Mutating a minibinder against a cyanobacterial NIL domain-containing protein

The target is a NIL domain-containing protein from Cyanophyceae.

Target sequence: MPNVTQTETKIEIEFPCLPLAVYREIAAHLCQVKGVHVELVTQTSPEFDYHQSQIKSLYISWQPDSDSQRIQQILGYYQNRYHNS

Starting binder sequence: SLYSKDEVEKAFYKAGNAIDKMLRATKDKALKKRLEIALEGIYGFLASYKMSDELMTKEEIVDEIMKRIAKKTDDKKFIEEVKKLAKKALNQ

Predicted structure:
Amino acid sequence: MPNVTQTETKIEIEFPCLPLAVYREIAAHLCQVKGVHVELVTQTSPEFDYHQSQIKSLYISWQPDSDSQRIQQILGYYQNRYHNS
Amino acid sequence: SLYSKDEVEKAFYKAGNAIDKMLRATKDKALKKRLEIALEGIYGFLASYKMSDELMTKEEIVDEIMKRIAKKTDDKKFIEEVKKLAKKALNQ
Repeated sequence: MPNVTQTETKIEIEFPCLPLAVYREIAAHLCQVKGVHVELVTQTSPEFDYHQSQIKSLYISWQPDSDSQRIQQILGYYQNRYHNS
Repeated sequence: SLYSKDEVEKAFYKAGNAIDKMLRATKDKALKKRLEIALEGIYGFLASYKMSDELMTKEEIVDEIMKRIAKKTDDKKFIEEVKKLAKKALNQ
């Protein structure tokens, strides 16, 4: 059976509640990798959403020819730094 | 003199938060795009700096940020404004 070429890979990764600046840093870092796009997913509260939007997760996509090893290195760095602190 | 990772992180989180406030406030699509480019340049540099083993001077830091921004825009007036903002952030 021929192996189907992936068009792009999409994942969503949650970090513990981090400031907006940290999420933007992670997104900017990942976007340095060719073919990578990152969207910050805001938290939608069923209750009152106070003075600022909270980011819940990163929605990350990349192309089949993107450097997936580098993407994982970047994610591992932030997961190790922020995982349970 | 050389800037520590922590000094640069604190400075650029503060600067980035200020840019984010402007980004949320503006209706001007061209300004919004330029502010996003500035954020990407500043945070892209910060991420690389924190992962490196080297420390850099203010001039080296500012130069690296300007190179990243110049790849994304040819608006020289805006590039100069970001340069001033980065320098001011590091003088705290």

All structures here are computed, not measured, as is every verdict on whether a mutation strengthens binding, weakens it or leaves it alone.

The first mutant, Y13V, scores level with the starting design, which remains the baseline. In helix 1 of the binder, Y13 lies against the target's A21 and V22 and hydrogen bonds to its E25. Valine is shorter and has no hydroxyl, so it keeps only the A21 contact. A small hydrophobic side chain appears to be enough here.

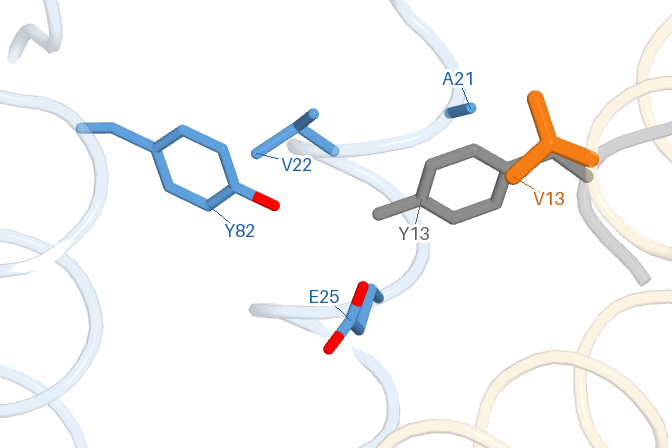
Y13V, with the old side chain in gray, the new one in orange, and target residues A21, V22, E25 and Y82 in blue. The close-ups each come from a single predicted structure, whose polar contacts are dashed; some don't hold up in repeat predictions, and the text doesn't count them.

F45R, in helix 2, has a neutral predicted effect and is not kept. The phenylalanine only grazes the target's Q32, and the arginine finds no lasting partner, which suggests a peripheral position. Small shifts elsewhere include binder K50 settling against target Y77 and binder D20 leaving target L20.

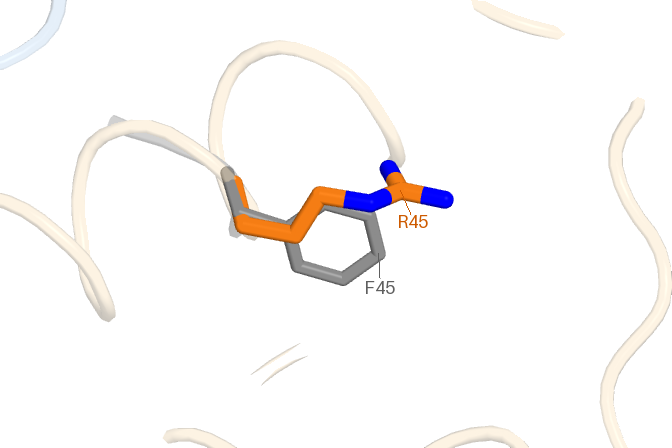
F45R, with no target residue near enough to be shown.

E9D+Y13N scores far below the baseline and is dropped. Binder E9 forms a salt bridge with the target's R81, while Y13 covers the target's A21 and V22. The mutant cannot be placed reliably, so its contacts are unknown. Aspartate may be too short to reach R81, and asparagine may be too polar for a patch that accepts tyrosine or valine, but the two effects cannot be separated.

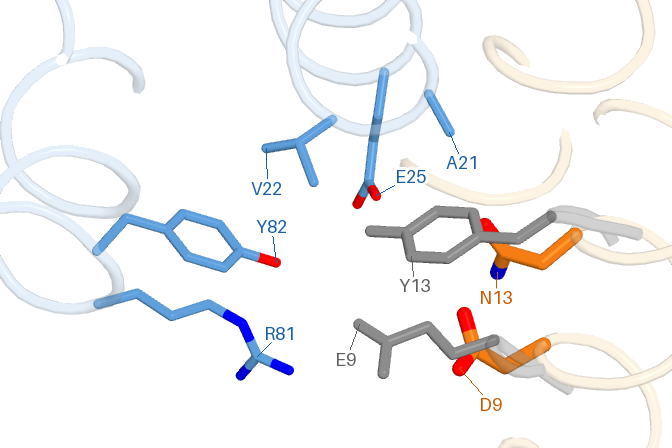
E9D+Y13N beside target residues A21, V22, E25, R81 and Y82.

K50R is computed to be strongly unfavorable, so the lysine stays. From helix 2, K50 lies along the target's E25 and forms a salt bridge with it, close to the target's positively charged R81. The arginine version yields no trustworthy model of the complex. Since the charge is unchanged, shape is a plausible cause: the broader guanidinium group may fit poorly between E25 and R81.

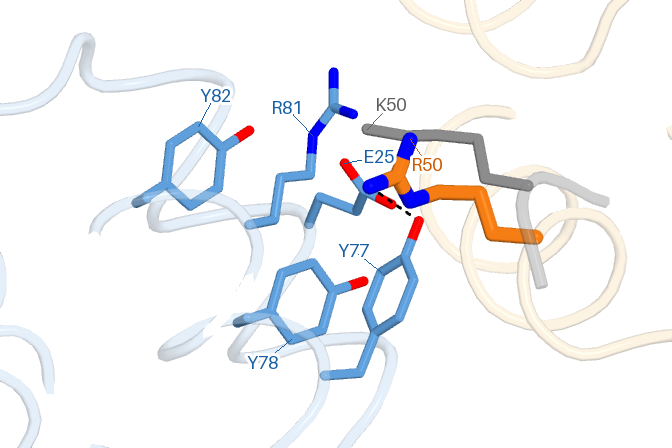
K50R among target residues E25, Y77, Y78, R81 and Y82.

A15L+L31E is equivalent to the baseline by the score, and neither mutation is adopted. These binder positions, in helices 1 and 2 respectively, have no persistent contact with the target before or after. Binder E9 and Y13 pick up hydrogen bonds to the target's Y82, without any evident benefit.

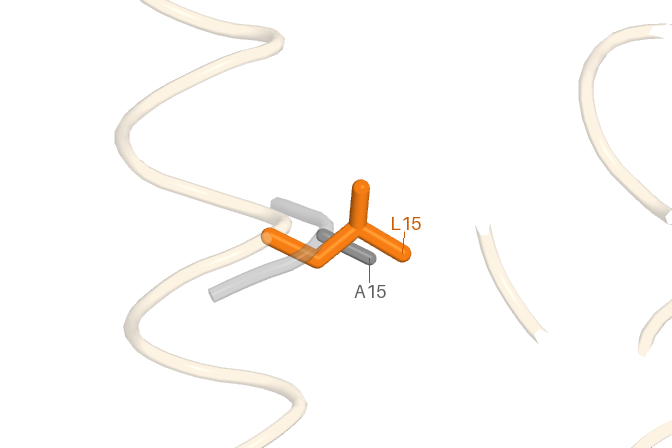
A15L from the A15L+L31E mutant, with no target residue within drawing range.

S48N scores above the starting design and becomes the new baseline. The serine in helix 2 just brushes the target's Q32, whereas asparagine hydrogen bonds to it. The likely reason is that the longer side chain, with an amide that can both donate and accept, spans a gap that serine leaves open.

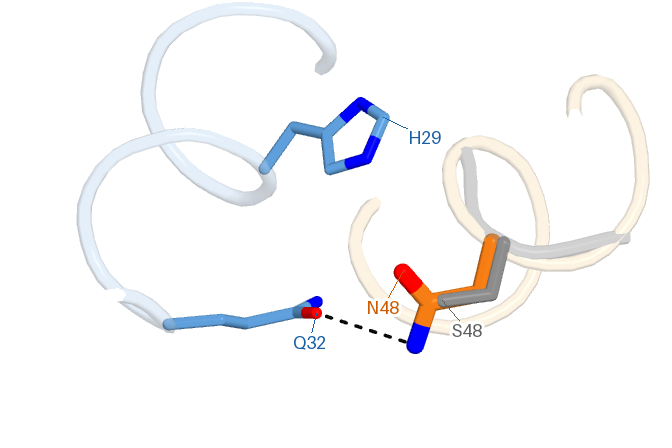
S48N next to target residues H29 and Q32.

For N17F+L39Y, the predicted effect is strongly negative, and the pair is discarded. N17 in helix 1 has a glancing contact with the target's A21, which phenylalanine does not maintain. At position 39 in helix 2, tyrosine rests on the target's R24 just as leucine does. The aromatic rings bring bulk without new partners, but the contacts do not explain so large a drop or show which mutation causes it.

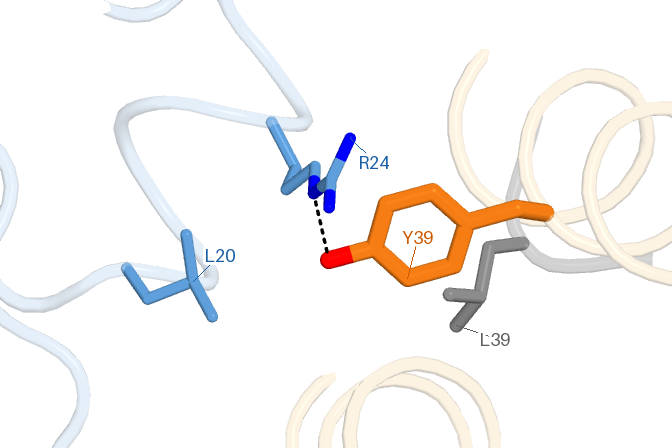
L39Y from the N17F+L39Y mutant, with target residues L20 and R24.

E40M+V62I is computed to be favorable, and both mutations join S48N in the baseline. E40 in helix 2 hardly reaches the target's A28, while methionine settles onto both A28 and C31. A flexible, nonpolar chain should suit those small side chains better than a carboxylate does. Position 62 in helix 3 stays off the interface, although binder R68 in the same helix gains a hydrogen bond to target Q32. M40 offers the more visible explanation, but neither mutation is tested alone, so the credit belongs to the pair.

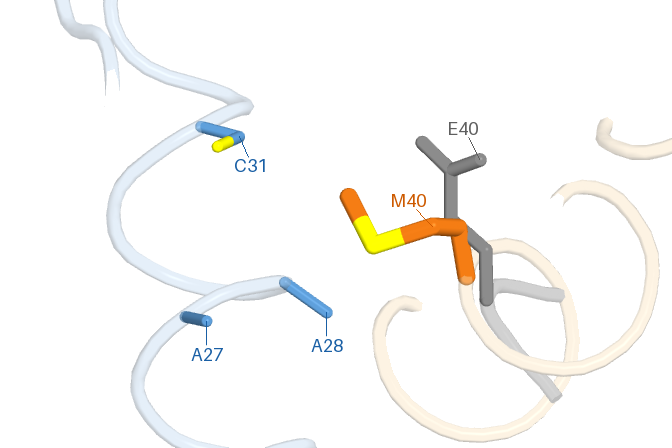
E40M from the E40M+V62I mutant, with target residues A27, A28 and C31.

A47N is far inferior by the score and is rejected. The methyl group of A47, in helix 2, sits against the target's H29. With asparagine there, no dependable binding arrangement emerges. The helices probably approach too closely at this point to admit a larger, polar side chain.

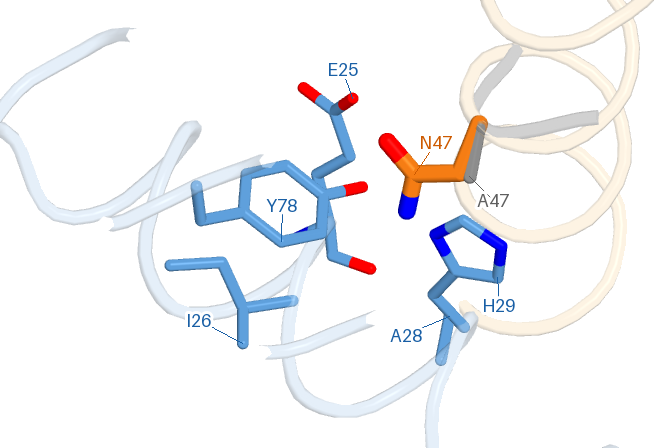
A47N overlaid on the baseline's pose, with target residues E25, I26, A28, H29 and Y78.

K50T+M51R scores far below the baseline, which stays as it is. Before the change, binder K50 has its salt bridge to target E25 and a hydrogen bond to target Y82, and binder M51 lies across the target's H29 and Y77. The mutant's placement is too uncertain to read contacts from. Threonine cannot supply the salt bridge, and arginine puts a charge where a nonpolar chain meets aromatic rings, so either could be responsible.

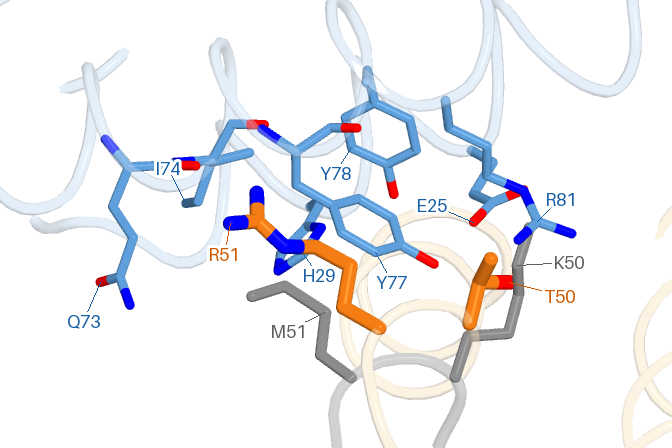
K50T+M51R overlaid on the baseline's pose, with target residues including E25, H29, Y77 and R81.

L46H+M51R has a large negative predicted effect and is not carried forward. At position 46 in helix 2, histidine retains leucine's contact with the target's E25. Binder R51 still meets target H29, but it loses Y77 and ends up near the target's R70, where repulsion is likely. Elsewhere, binder Y13 gains packing against E25 as K50 loses it, and the bond from binder R68 to target Q32 disappears. M51R is now common to two poor mutants, which makes it a suspect without isolating it.

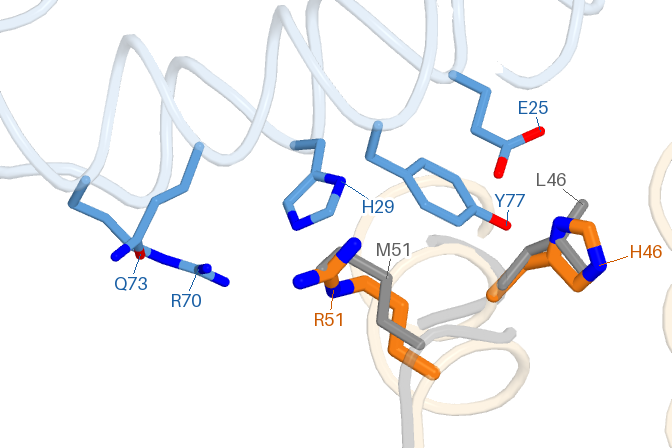
L46H+M51R with target residues E25, H29, R70, Q73 and Y77.

A47G is superior by the score and enters the baseline alongside S48N, E40M and V62I. Glycine gives up alanine's packing on the target's H29 and only skims E25, H29 and Y78. The gains are among its neighbors on the binder: N48 now hydrogen bonds to target H29 in place of Q32, K50 reaches target Y77, and M51 reaches target Q73. Binder D20 loses its packing against target R24 but still forms a salt bridge with it. Removing the methyl group plausibly lets this part of helix 2 sit closer, which also fits the result for A47N.

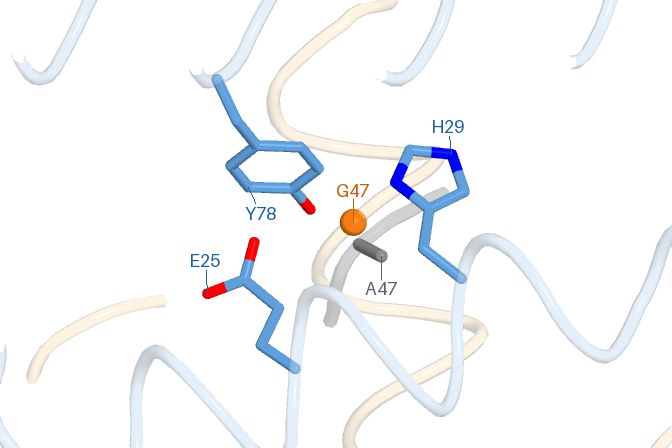
A47G facing target residues E25, H29 and Y78.

M51F is computed to be highly unfavorable, and methionine is retained. In the current baseline, M51 nestles among the target's H29, Q73, I74 and Y77. Phenylalanine holds none of these contacts, and the hydrogen bond between binder R68 and target Q32 goes too. Being hydrophobic is evidently not sufficient, and a rigid ring may be unable to follow a surface that methionine can bend to fit.

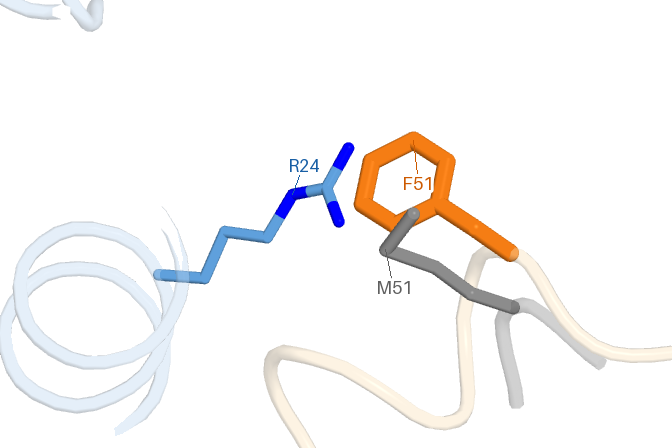
M51F, with the baseline binder overlaid on the mutant's pose and target residue R24 shown.

E9L scores far below the baseline and is set aside. Leucine removes the close approach of two negative charges, binder E9 and target E25, but it also removes the salt bridge to target R81 and makes no stable contact of its own. The binder shifts, with its Y13 coming off target V22 and its L46 off target E25. The salt bridge seems to help hold the binder in register, and to be worth more than the nearby repulsion costs.

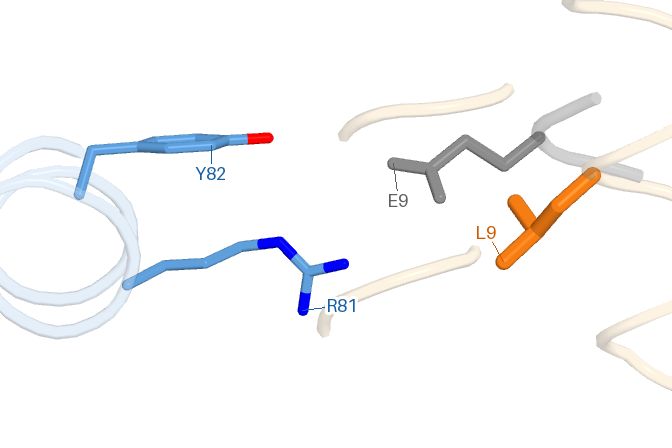
E9L near target residues R81 and Y82.

With N48L, the predicted effect is neutral, so asparagine stays. Leucine trades the hydrogen bond to the target's H29 for nonpolar contact with H29 and Q32. The two ways of engaging this spot appear to be worth about the same, so a hydrogen bond is not required here.

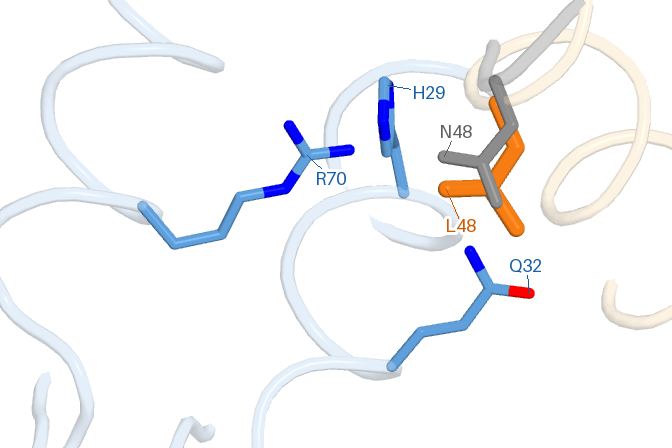
N48L with target residues H29, Q32 and R70.

L39I scores on a par with the baseline and is not adopted. Leucine leans on the target's R24, while isoleucine, which branches closer to the backbone, makes only marginal contact with it. Loosening this contact apparently costs little.

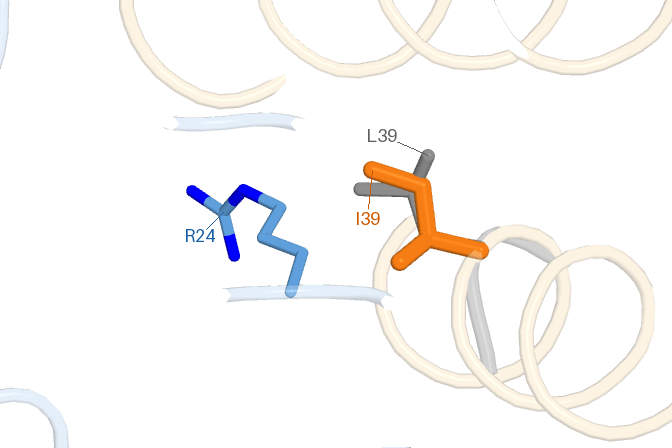
L39I beside target residue R24.

A15L, this time on its own, is computed to be neutral and leaves the baseline unchanged. Neither alanine nor leucine engages the target from this helix 1 position. That agrees with A15L+L31E and suggests there is room for a larger side chain, though nothing for it to bind.

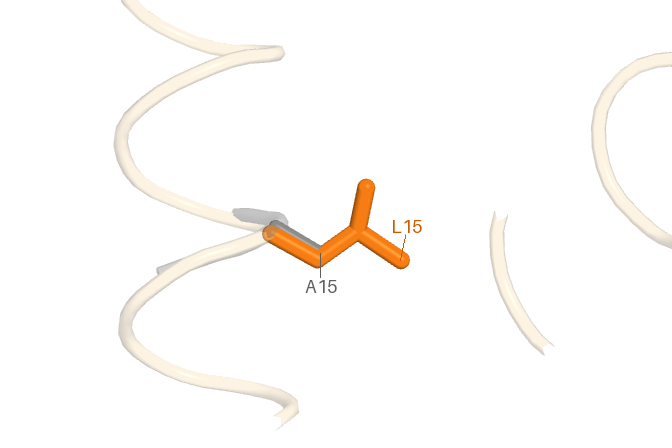
A15L as a single mutation, with no target residue close enough to appear.

N48D ties with the baseline by the score and is not kept. Aspartate hydrogen bonds to the target's H29 and Q32, has a backbone hydrogen bond with H29, and adds a salt bridge to the target's R70. The cost of stripping water from a carboxylate may cancel these gains. A richer set of modelled contacts does not necessarily mean stronger predicted binding.

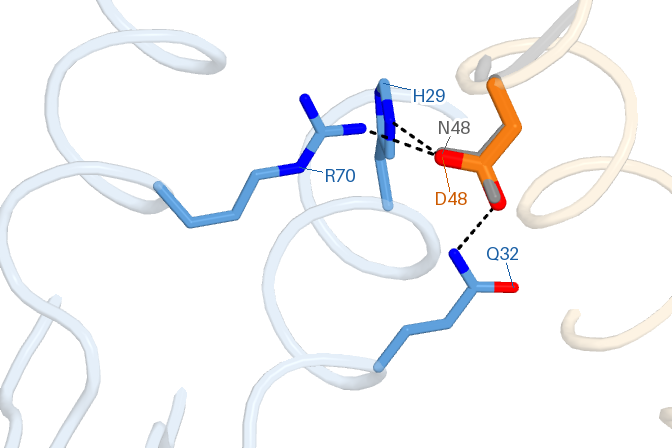
N48D alongside target residues H29, Q32 and R70.

G47A+N48M is far inferior to the baseline by the score and is dropped. The restored alanine rests on the target's H29 again, while methionine at 48 finds no consistent contact. Binder K50 loses target Y77 and binder M51 loses target Q73 and I74, although binder D20 gains contact with target L20. This largely reverses the changes seen with A47G, as expected if the methyl group acts as a spacer, but N48M may share the blame.

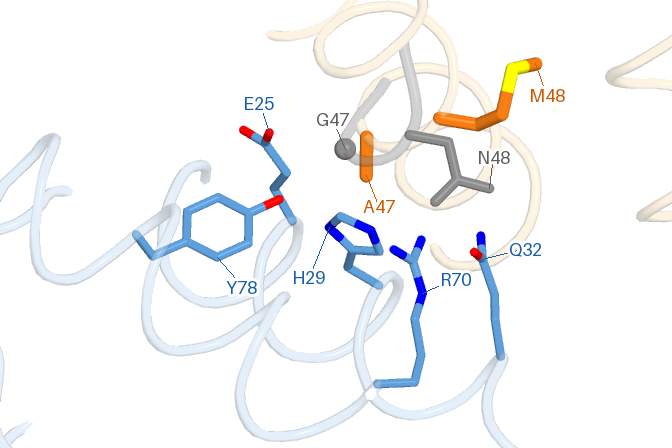
G47A+N48M with target residues E25, H29, Q32, R70 and Y78.

The best design overall is E40M+A47G+S48N+V62I. It scores far above the starting design, and its interface is predicted with confidence.

Final binder sequence: SLYSKDEVEKAFYKAGNAIDKMLRATKDKALKKRLEIALMGIYGFLGNYKMSDELMTKEEIIDEIMKRIAKKTDDKKFIEEVKKLAKKALNQ

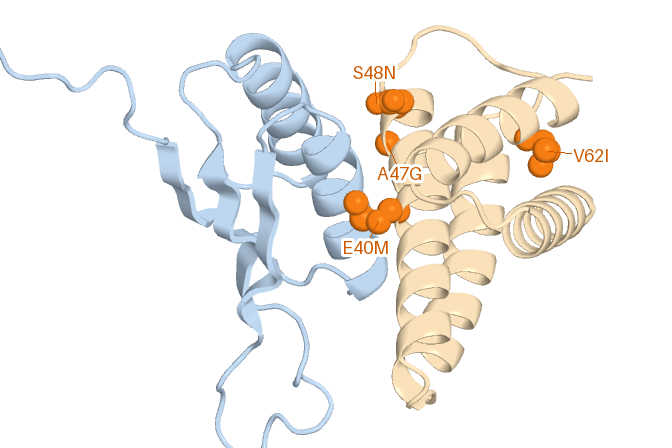
The final complex, with the target in pale blue, the binder in pale orange, and the side chains that differ from the start as orange spheres.

The predictions favor a binder that lays helix 2 closely against the target's helical surface from A21 to Q32 and reaches over to its Q73, I74 and Y77. Binder position 47 does best as glycine, apparently because it lets its neighbors approach. Position 51 favors flexible, nonpolar methionine. Methionine at 40 covers the target's A28 and C31 and is favorable together with I62. At 48, asparagine improves on serine, and once G47 is present, leucine and aspartate do about as well. Binder Y43, lying on target A21, R24 and E25, and binder G44 and R68, both hydrogen bonded to target Q32, also belong to the modelled interface, though none is mutated here.

Charge pairs appear to set the register. The predictions favor glutamate at binder position 9 for the target's R81 and lysine at 50 for the target's E25, with an untested pair between binder D20 and target R24. There is more latitude at binder position 13, which takes tyrosine or valine, and at 39, which takes leucine or isoleucine. The mutations tried at 15, 31 and 45 make little difference.

The single mutations to avoid, by these predictions, are E9L, A47N, K50R and M51F, which remove a salt bridge or put a bulkier group where the fit seems tight. The pairs E9D+Y13N, N17F+L39Y, K50T+M51R, L46H+M51R and G47A+N48M are also strongly disfavored, although the loss cannot be assigned wholly to either member of any pair.